# A nanobody against a CENP-V/GFA domain

A tryptophan sits in a loop near the target's C-terminus, its broad indole ring offering a surface for a binder to lean on. The target is a CENP-V/GFA domain-containing protein from Gammaproteobacteria, and the binder is a nanobody. Every structure and effect here comes from computation, with no experiment behind it.

Target: MKGQCHCGNVKLEIPEVTETGTSCNCSVCSRYGAIWGYFTKADVTLTIGDGGLSSYCYGDKSISFNFCKVCGGLTHYSSTTHGAGERLAVNYRMFGPDVLEQIRIRHFDGAATWKYLD

Starting binder: QVQLQESGGGVVGPGGSLRLACAFSGRGFEYYSMAWFRQTPGEERDFVAAISPSGDSTSYGDFVEGRFTITRDNAKNTVNLQMNFLKPEDTADYYCAARRRSTPDPADIYWGQGTQVTVSS

A model of the two together, with the target as the first chain:
Amino acid sequence: MKGQCHCGNVKLEIPEVTETGTSCNCSVCSRYGAIWGYFTKADVTLTIGDGGLSSYCYGDKSISFNFCKVCGGLTHYSSTTHGAGERLAVNYRMFGPDVLEQIRIRHFDGAATWKYLD
Amino acid sequence: QVQLQESGGGVVGPGGSLRLACAFSGRGFEYYSMAWFRQTPGEERDFVAAISPSGDSTSYGDFVEGRFTITRDNAKNTVNLQMNFLKPEDTADYYCAARRRSTPDPADIYWGQGTQVTVSS
């Protein structure tokens, strides 16, 4: 399954669409409106065009939120060298409305109770 | 590697008090939000309380009704839950949990082994 930012500079390929996607209400995620699909770096084929990426890290800098440098789309987040993990989460908004209609969006209360609300 | 160890559970009468403790082993305690959850057999874990990395912000489950207080000591790498006015409905296994505020991934929550609280009439 293929997705991309609006301008096409950043392209993602995942092995399959997951049954659920996650909407987290934490301060960072609520501002971006991302719908997360959880994968590993090995699962996702990432193609970055000449425009490059912009990145945002905060806190202990264990993860990086990544944006297309051209159109500003939040395409994915990944573990940094500080985090030493293999996580790559795609933003399902990059895969279009048809893919979004296939997944069940679960709301995760990351800000307060650390629970899925469904 | 983060490890959490709870203590302070036990048996108490209705209206009594207990103080739970959670010892955090690992690096970077100051980057973790800490929480307490509880679970009765056959049920999902239920949220009890959470505290921000600095200790400036706390939240509680609705059933707490002002009876519990979560605190942390970043110098000692500990989190406590003071439980007052205990009811039989508070009987459960109590779990300490840790999560970095920078990650939205629920799989990045660390859990302790649990400590049993029994409130018997």

Numbering runs sequentially along each chain, not by an antibody scheme. The tryptophan is target W114. Each mutant is made from the running best, initially the starting binder, and compared with it.

## CDR3 and CDR2 against the target's loops

Q: Imagine a binder that differs only by S102I, in CDR3. How does its affinity compare?

A: Predicted affinity is roughly unchanged, so the swap is not kept. Serine packs on target Y58 and hydrogen-bonds to target D60 and S62. Isoleucine gives up those bonds and packs on target V28, Y58 and F65, perhaps an even trade of polar for hydrophobic contact.

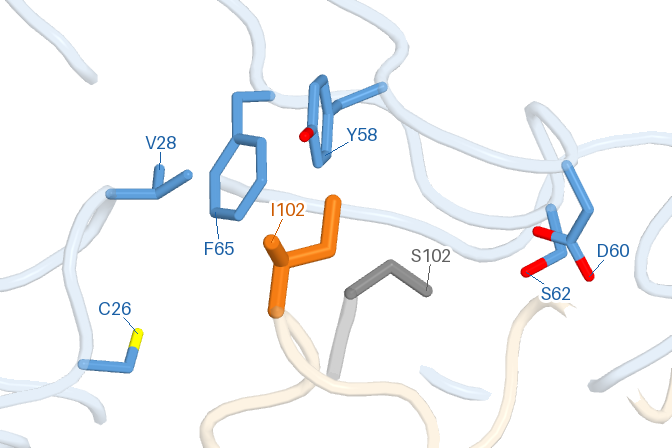
S102I near target V28, Y58, D60, S62 and F65, with the old side chain gray, the new one orange and the target's residues blue. Each close-up shows one of several predicted models, with close polar atoms joined by dashes; the discussion ignores those that don't recur across predictions.

Q: Is A50G, in CDR2, beneficial, detrimental or neutral?

A: Neutral in the model, and not kept. Alanine only grazes target A112, and glycine makes no lasting contact, so there seems little to lose. Elsewhere, binder P104 gains packing on target F65.

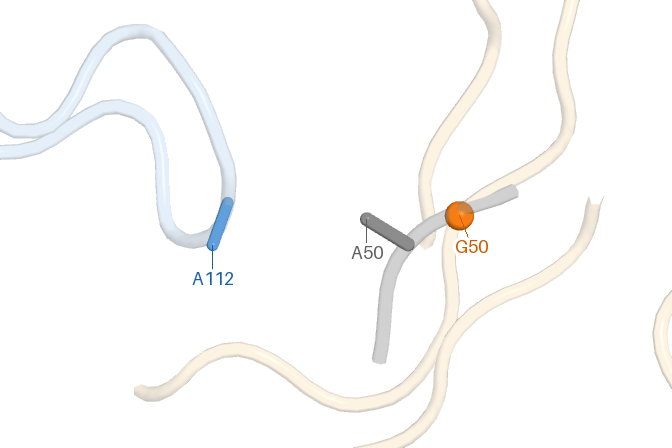
A50G beside target A112.

Q: Does S102T help or hurt binding?

A: Neither, by prediction, and serine stays. Threonine still packs on target Y58 but, despite its hydroxyl, loses the bonds to target D60 and S62. Those bonds look dispensable, perhaps because water can satisfy the same groups.

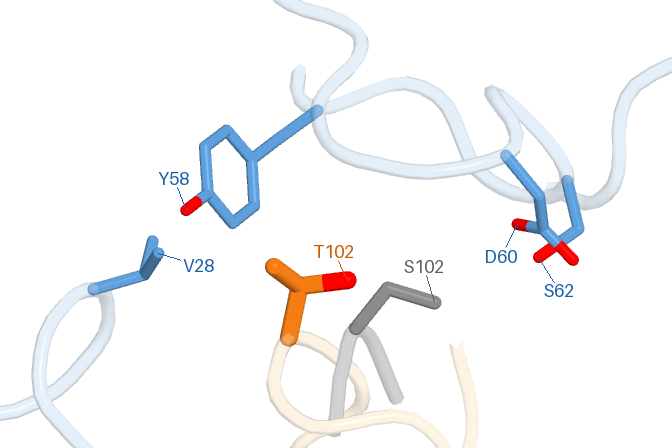
S102T with target V28, Y58, D60 and S62.

## Around target R87 and W114

Q: Does D105T, in CDR3, do anything to binding?

A: Yes, it is predicted to weaken it, and we drop it. Aspartate packs on target Y38 and forms a salt bridge with target R87. The mutant cannot be placed with confidence, but uncharged threonine could not make that bridge, which is a likely cause.

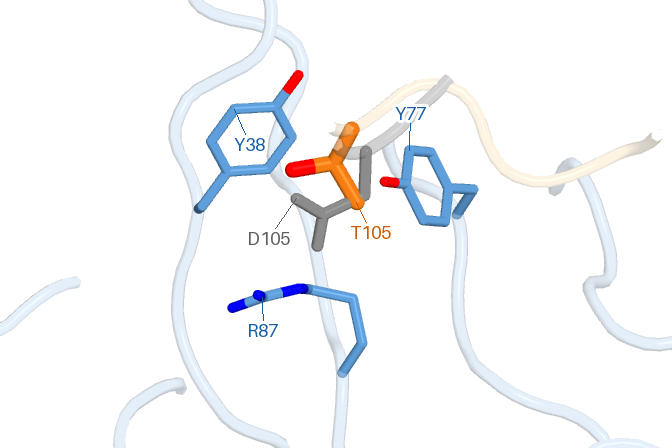
D105T with target Y38, Y77 and R87.

Q: Should A97M with R99D, both in CDR3, count as a downgrade?

A: Yes, a predicted downgrade, so neither is kept. Both original residues pack on target W114, and the arginine also packs on target G110 and hydrogen-bonds to its backbone. The mutant has no reliable placement. Methionine may crowd the ring, or short, acidic aspartate may fail to replace arginine; we cannot separate the two.

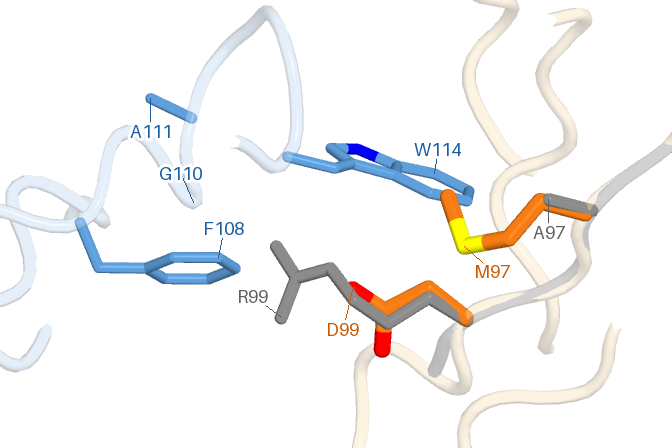
A97M and R99D laid onto the earlier design's pose, near target F108, G110 and W114.

Q: Picture A35L, in CDR1. Where does affinity go?

A: Higher, the model says, and this becomes the running best. Alanine packs on target W114, yet the larger leucine only brushes it, and binder S33, F37 and A97 lose their packing on that ring. Meanwhile binder S102, T103 and P104 gain packing on target G59, I63 and F65, respectively. The added bulk may reseat the binder in a way that suits CDR3.

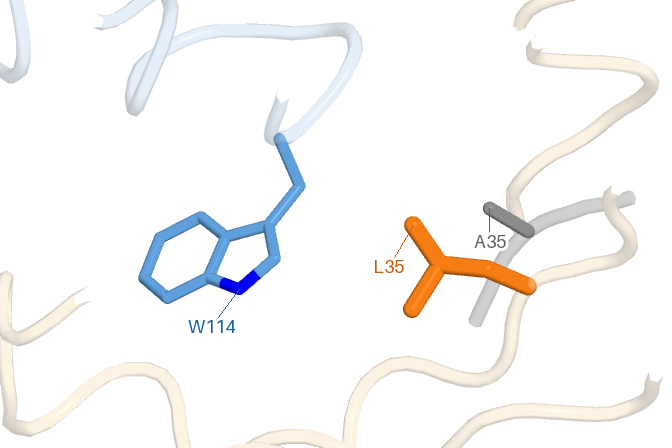
A35L beside target W114.

## Along the CDR3 loop

Q: Which label fits R99G with S102L: beneficial, detrimental or neutral?

A: Strongly detrimental, as computed, and the pair is discarded. In the running best, R99 packs on target W114, while S102 packs on target Y58 and G59 and bonds to target D60 and S62. No dependable pose emerges. Earlier tolerance of isoleucine at 102 casts suspicion on the glycine, which removes packing and may loosen the loop, but neither swap is tested alone.

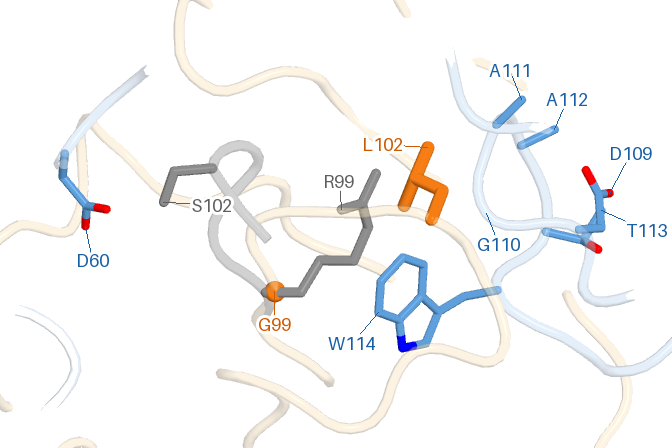
R99G and S102L laid onto the earlier design's pose, with target D60, G110 and W114.

Q: Do T103D and P104A together help or hurt?

A: They are predicted to hurt badly, and we leave them behind. T103 packs on target I63, and P104 rests against target C29, I63, F65 and Y77. The mutant's position is uncertain. A charge beside this largely hydrophobic patch could be costly, as could losing proline's rigid ring.

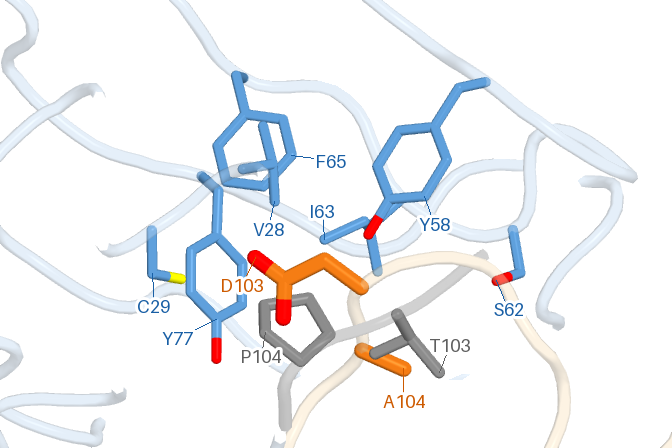
T103D and P104A laid onto the earlier design's pose, near target C29, I63, F65 and Y77.

Q: Does R101V change binding at all?

A: Yes, it strengthens predicted binding and joins A35L in the running best. Arginine and valine alike make only glancing contact with target Y58, so local contacts do not explain the gain. Farther away, binder framework residue R45 gains a backbone hydrogen bond to target K115. Branched valine may steady the loop.

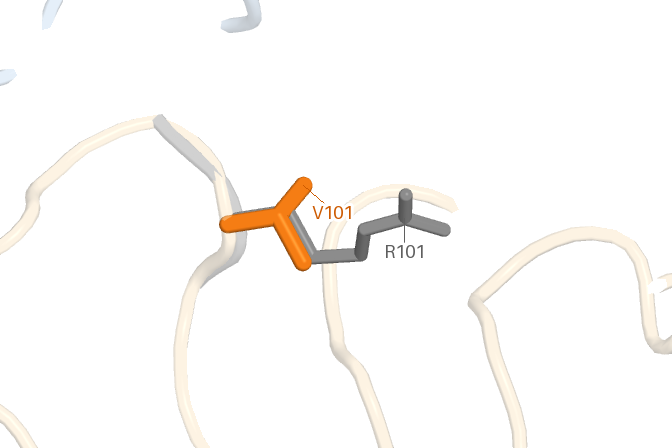
R101V, with no target residue close enough to be drawn.

Q: Is R99K a step down from the running best?

A: Yes, the model puts it a step down, and arginine stays. Lysine keeps the positive charge and still packs on target W114, but the bond from binder R45 to target K115 disappears. Arginine's flat guanidinium group may suit this spot better than lysine's compact amine.

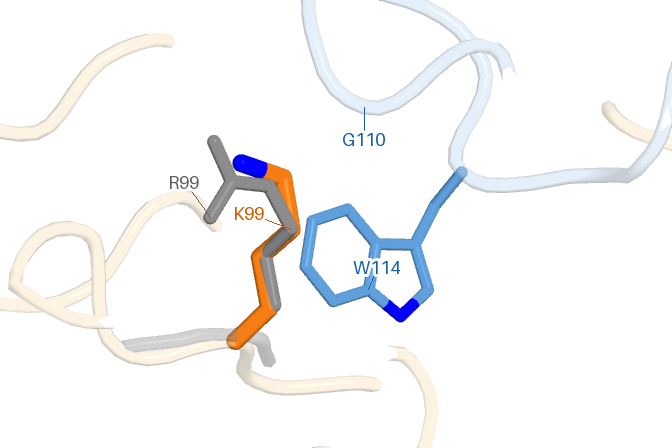
R99K with target G110 and W114.

Q: Suppose the only difference is T103S. How does affinity compare?

A: It is predicted to be far lower, so the running best stands. Threonine packs on target I63, and the serine mutant finds no convincing pose. Only a methyl group is removed, and the contacts do not account for so large an effect.

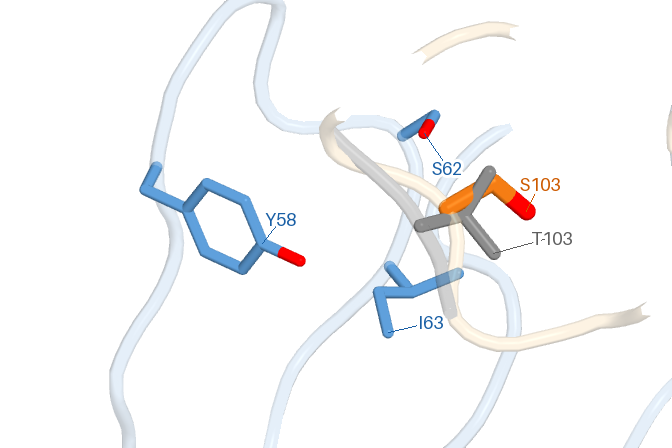
T103S laid onto the earlier design's pose, with target Y58, S62 and I63.

Q: Would you call P106V beneficial, detrimental or neutral?

A: Severely detrimental in the prediction, and not kept. Proline packs on target Y38 and F108 and makes a backbone hydrogen bond to target W114. The valine mutant cannot be positioned reliably. Since valine is also hydrophobic, what matters is probably proline's ring shape and its restraint on the backbone.

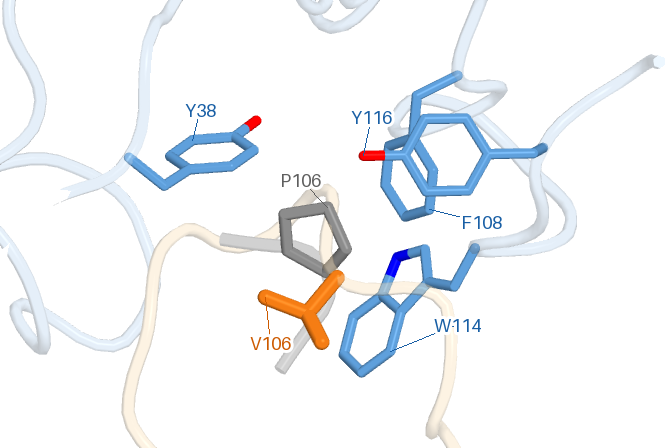
P106V among target Y38, F108, W114 and Y116.

## CDR1 and the tip of CDR3

Q: Does Y32L, in CDR1, combined with T103S help or hurt?

A: The pair is predicted to help, and it becomes the running best. Neither tyrosine nor leucine at binder position 32 holds a contact with the target, and S103 packs on target I63 just as threonine does. Since T103S alone fares so poorly, Y32L makes the difference when serine is present, perhaps by altering how the loops sit together. The contacts do not show how, and Y32L alone is untested.

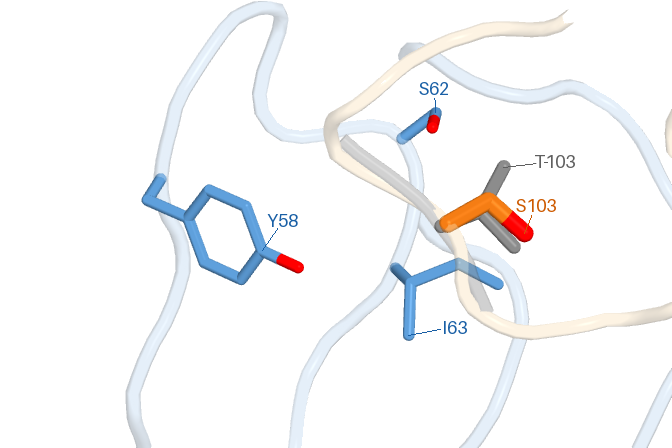
T103S with target Y58, S62 and I63.

Q: Does S102D have any effect on binding?

A: Yes, it greatly weakens predicted binding, and serine stays. Aspartate loses serine's packing on target G59 and its bonds to target D60 and S62. It instead bonds to the backbone of target S27 and packs on target V28, while still touching target Y58.

Binder V101 loses a backbone bond to target Y58, and binder S103 and P104 leave target I63, though P104 gains packing on target W36 and a backbone bond to target Y38. Because isoleucine and threonine shed serine's bonds with little effect, the likelier problem is repulsion from target D60 displacing the loop.

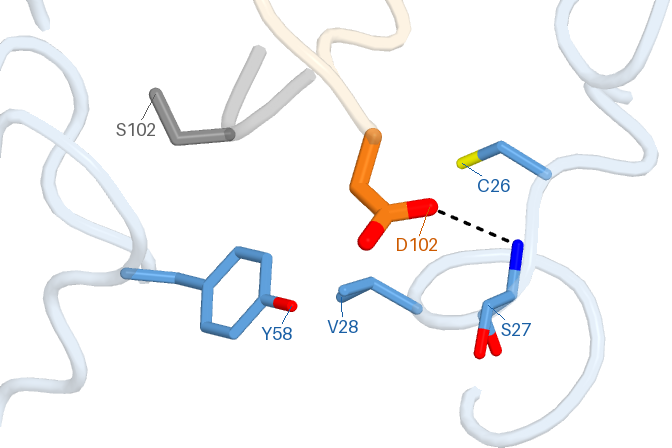
S102D with the old binder laid onto the new pose, near target S27, V28 and Y58.

Q: Should we consider P104W with D105Y a downgrade?

A: Yes, a large one by prediction, and it is set aside. P104 fits against target C29, I63, F65 and Y77. D105 packs on target Y77 and R87, hydrogen-bonding to the first and forming a salt bridge with the second. The mutant has no trustworthy pose. Two aromatic side chains may be too bulky here, and the negative charge is gone.

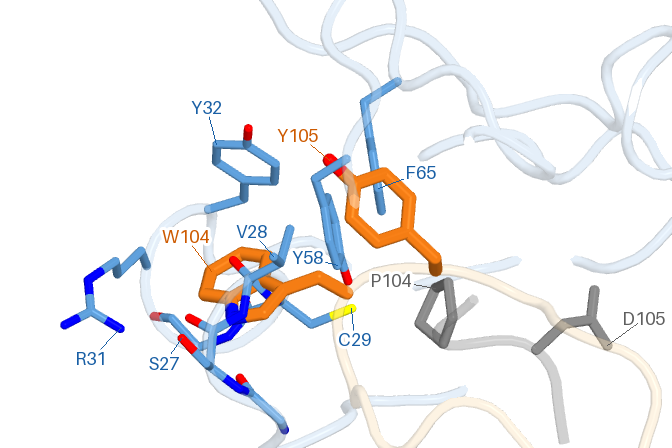
P104W and D105Y laid onto the earlier design's pose, near target V28, C29, Y58 and F65.

Q: Imagine P104V with D105L. What happens to affinity?

A: Computed affinity is far lower, with no confident placement, and the running best is unchanged. The same proline packing and aspartate bonds are at stake. These side chains are smaller than the aromatic pair, so bulk is unlikely to be the whole story. Both mutants remove the proline ring and the charge facing target R87, and we cannot apportion the loss.

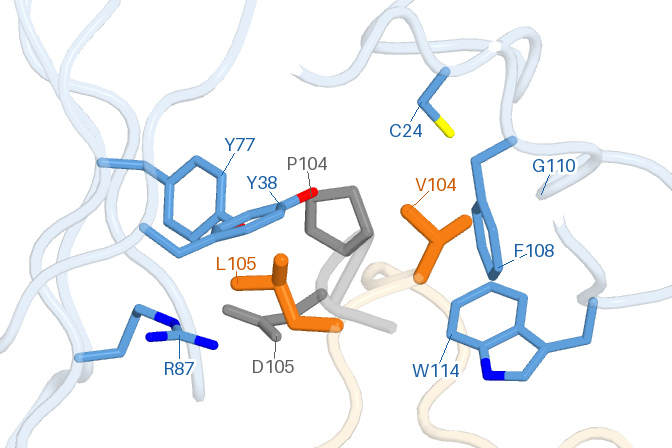
P104V and D105L laid onto the earlier design's pose, near target Y38, Y77 and R87.

## The whole interface

The best design overall carries Y32L, A35L, R101V and T103S. It is predicted to bind far better than the starting binder, with a confidently modelled interface.

Final binder: QVQLQESGGGVVGPGGSLRLACAFSGRGFEYLSMLWFRQTPGEERDFVAAISPSGDSTSYGDFVEGRFTITRDNAKNTVNLQMNFLKPEDTADYYCAARRVSSPDPADIYWGQGTQVTVSS

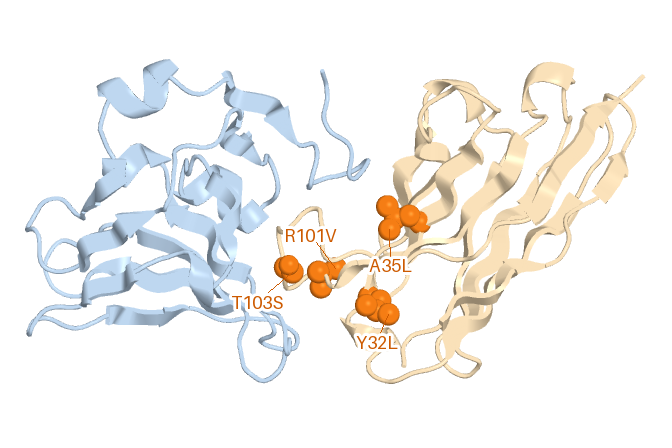
The final complex, with the target pale blue, the binder pale orange and side chains that differ from the start as orange spheres.

The predictions favor an interface carried by CDR3, with a proline–aspartate–proline core. Binder P104 fits the hydrophobic patch around target I63 and F65, D105 supplies a negative charge for target R87, and P106 lies against target Y38 and F108. The evidence for P104 is less direct, since it is only ever swapped with a neighbor. Position 99 favors arginine, which packs on target W114 and bonds to the backbone of target G110. Binder R100 and D46 form salt bridges with target D60 and K115, respectively, though neither is tested.

Around this core, the models favor leucine at binder position 35, valine at 101, and leucine at 32 paired with serine at 103, although positions 32 and 35 make little or no contact. Position 102 accepts uncharged serine, threonine or isoleucine. The predictions argue against aspartate at 102, serine at 103 without Y32L, lysine at 99, and losing either proline or the charge at 105.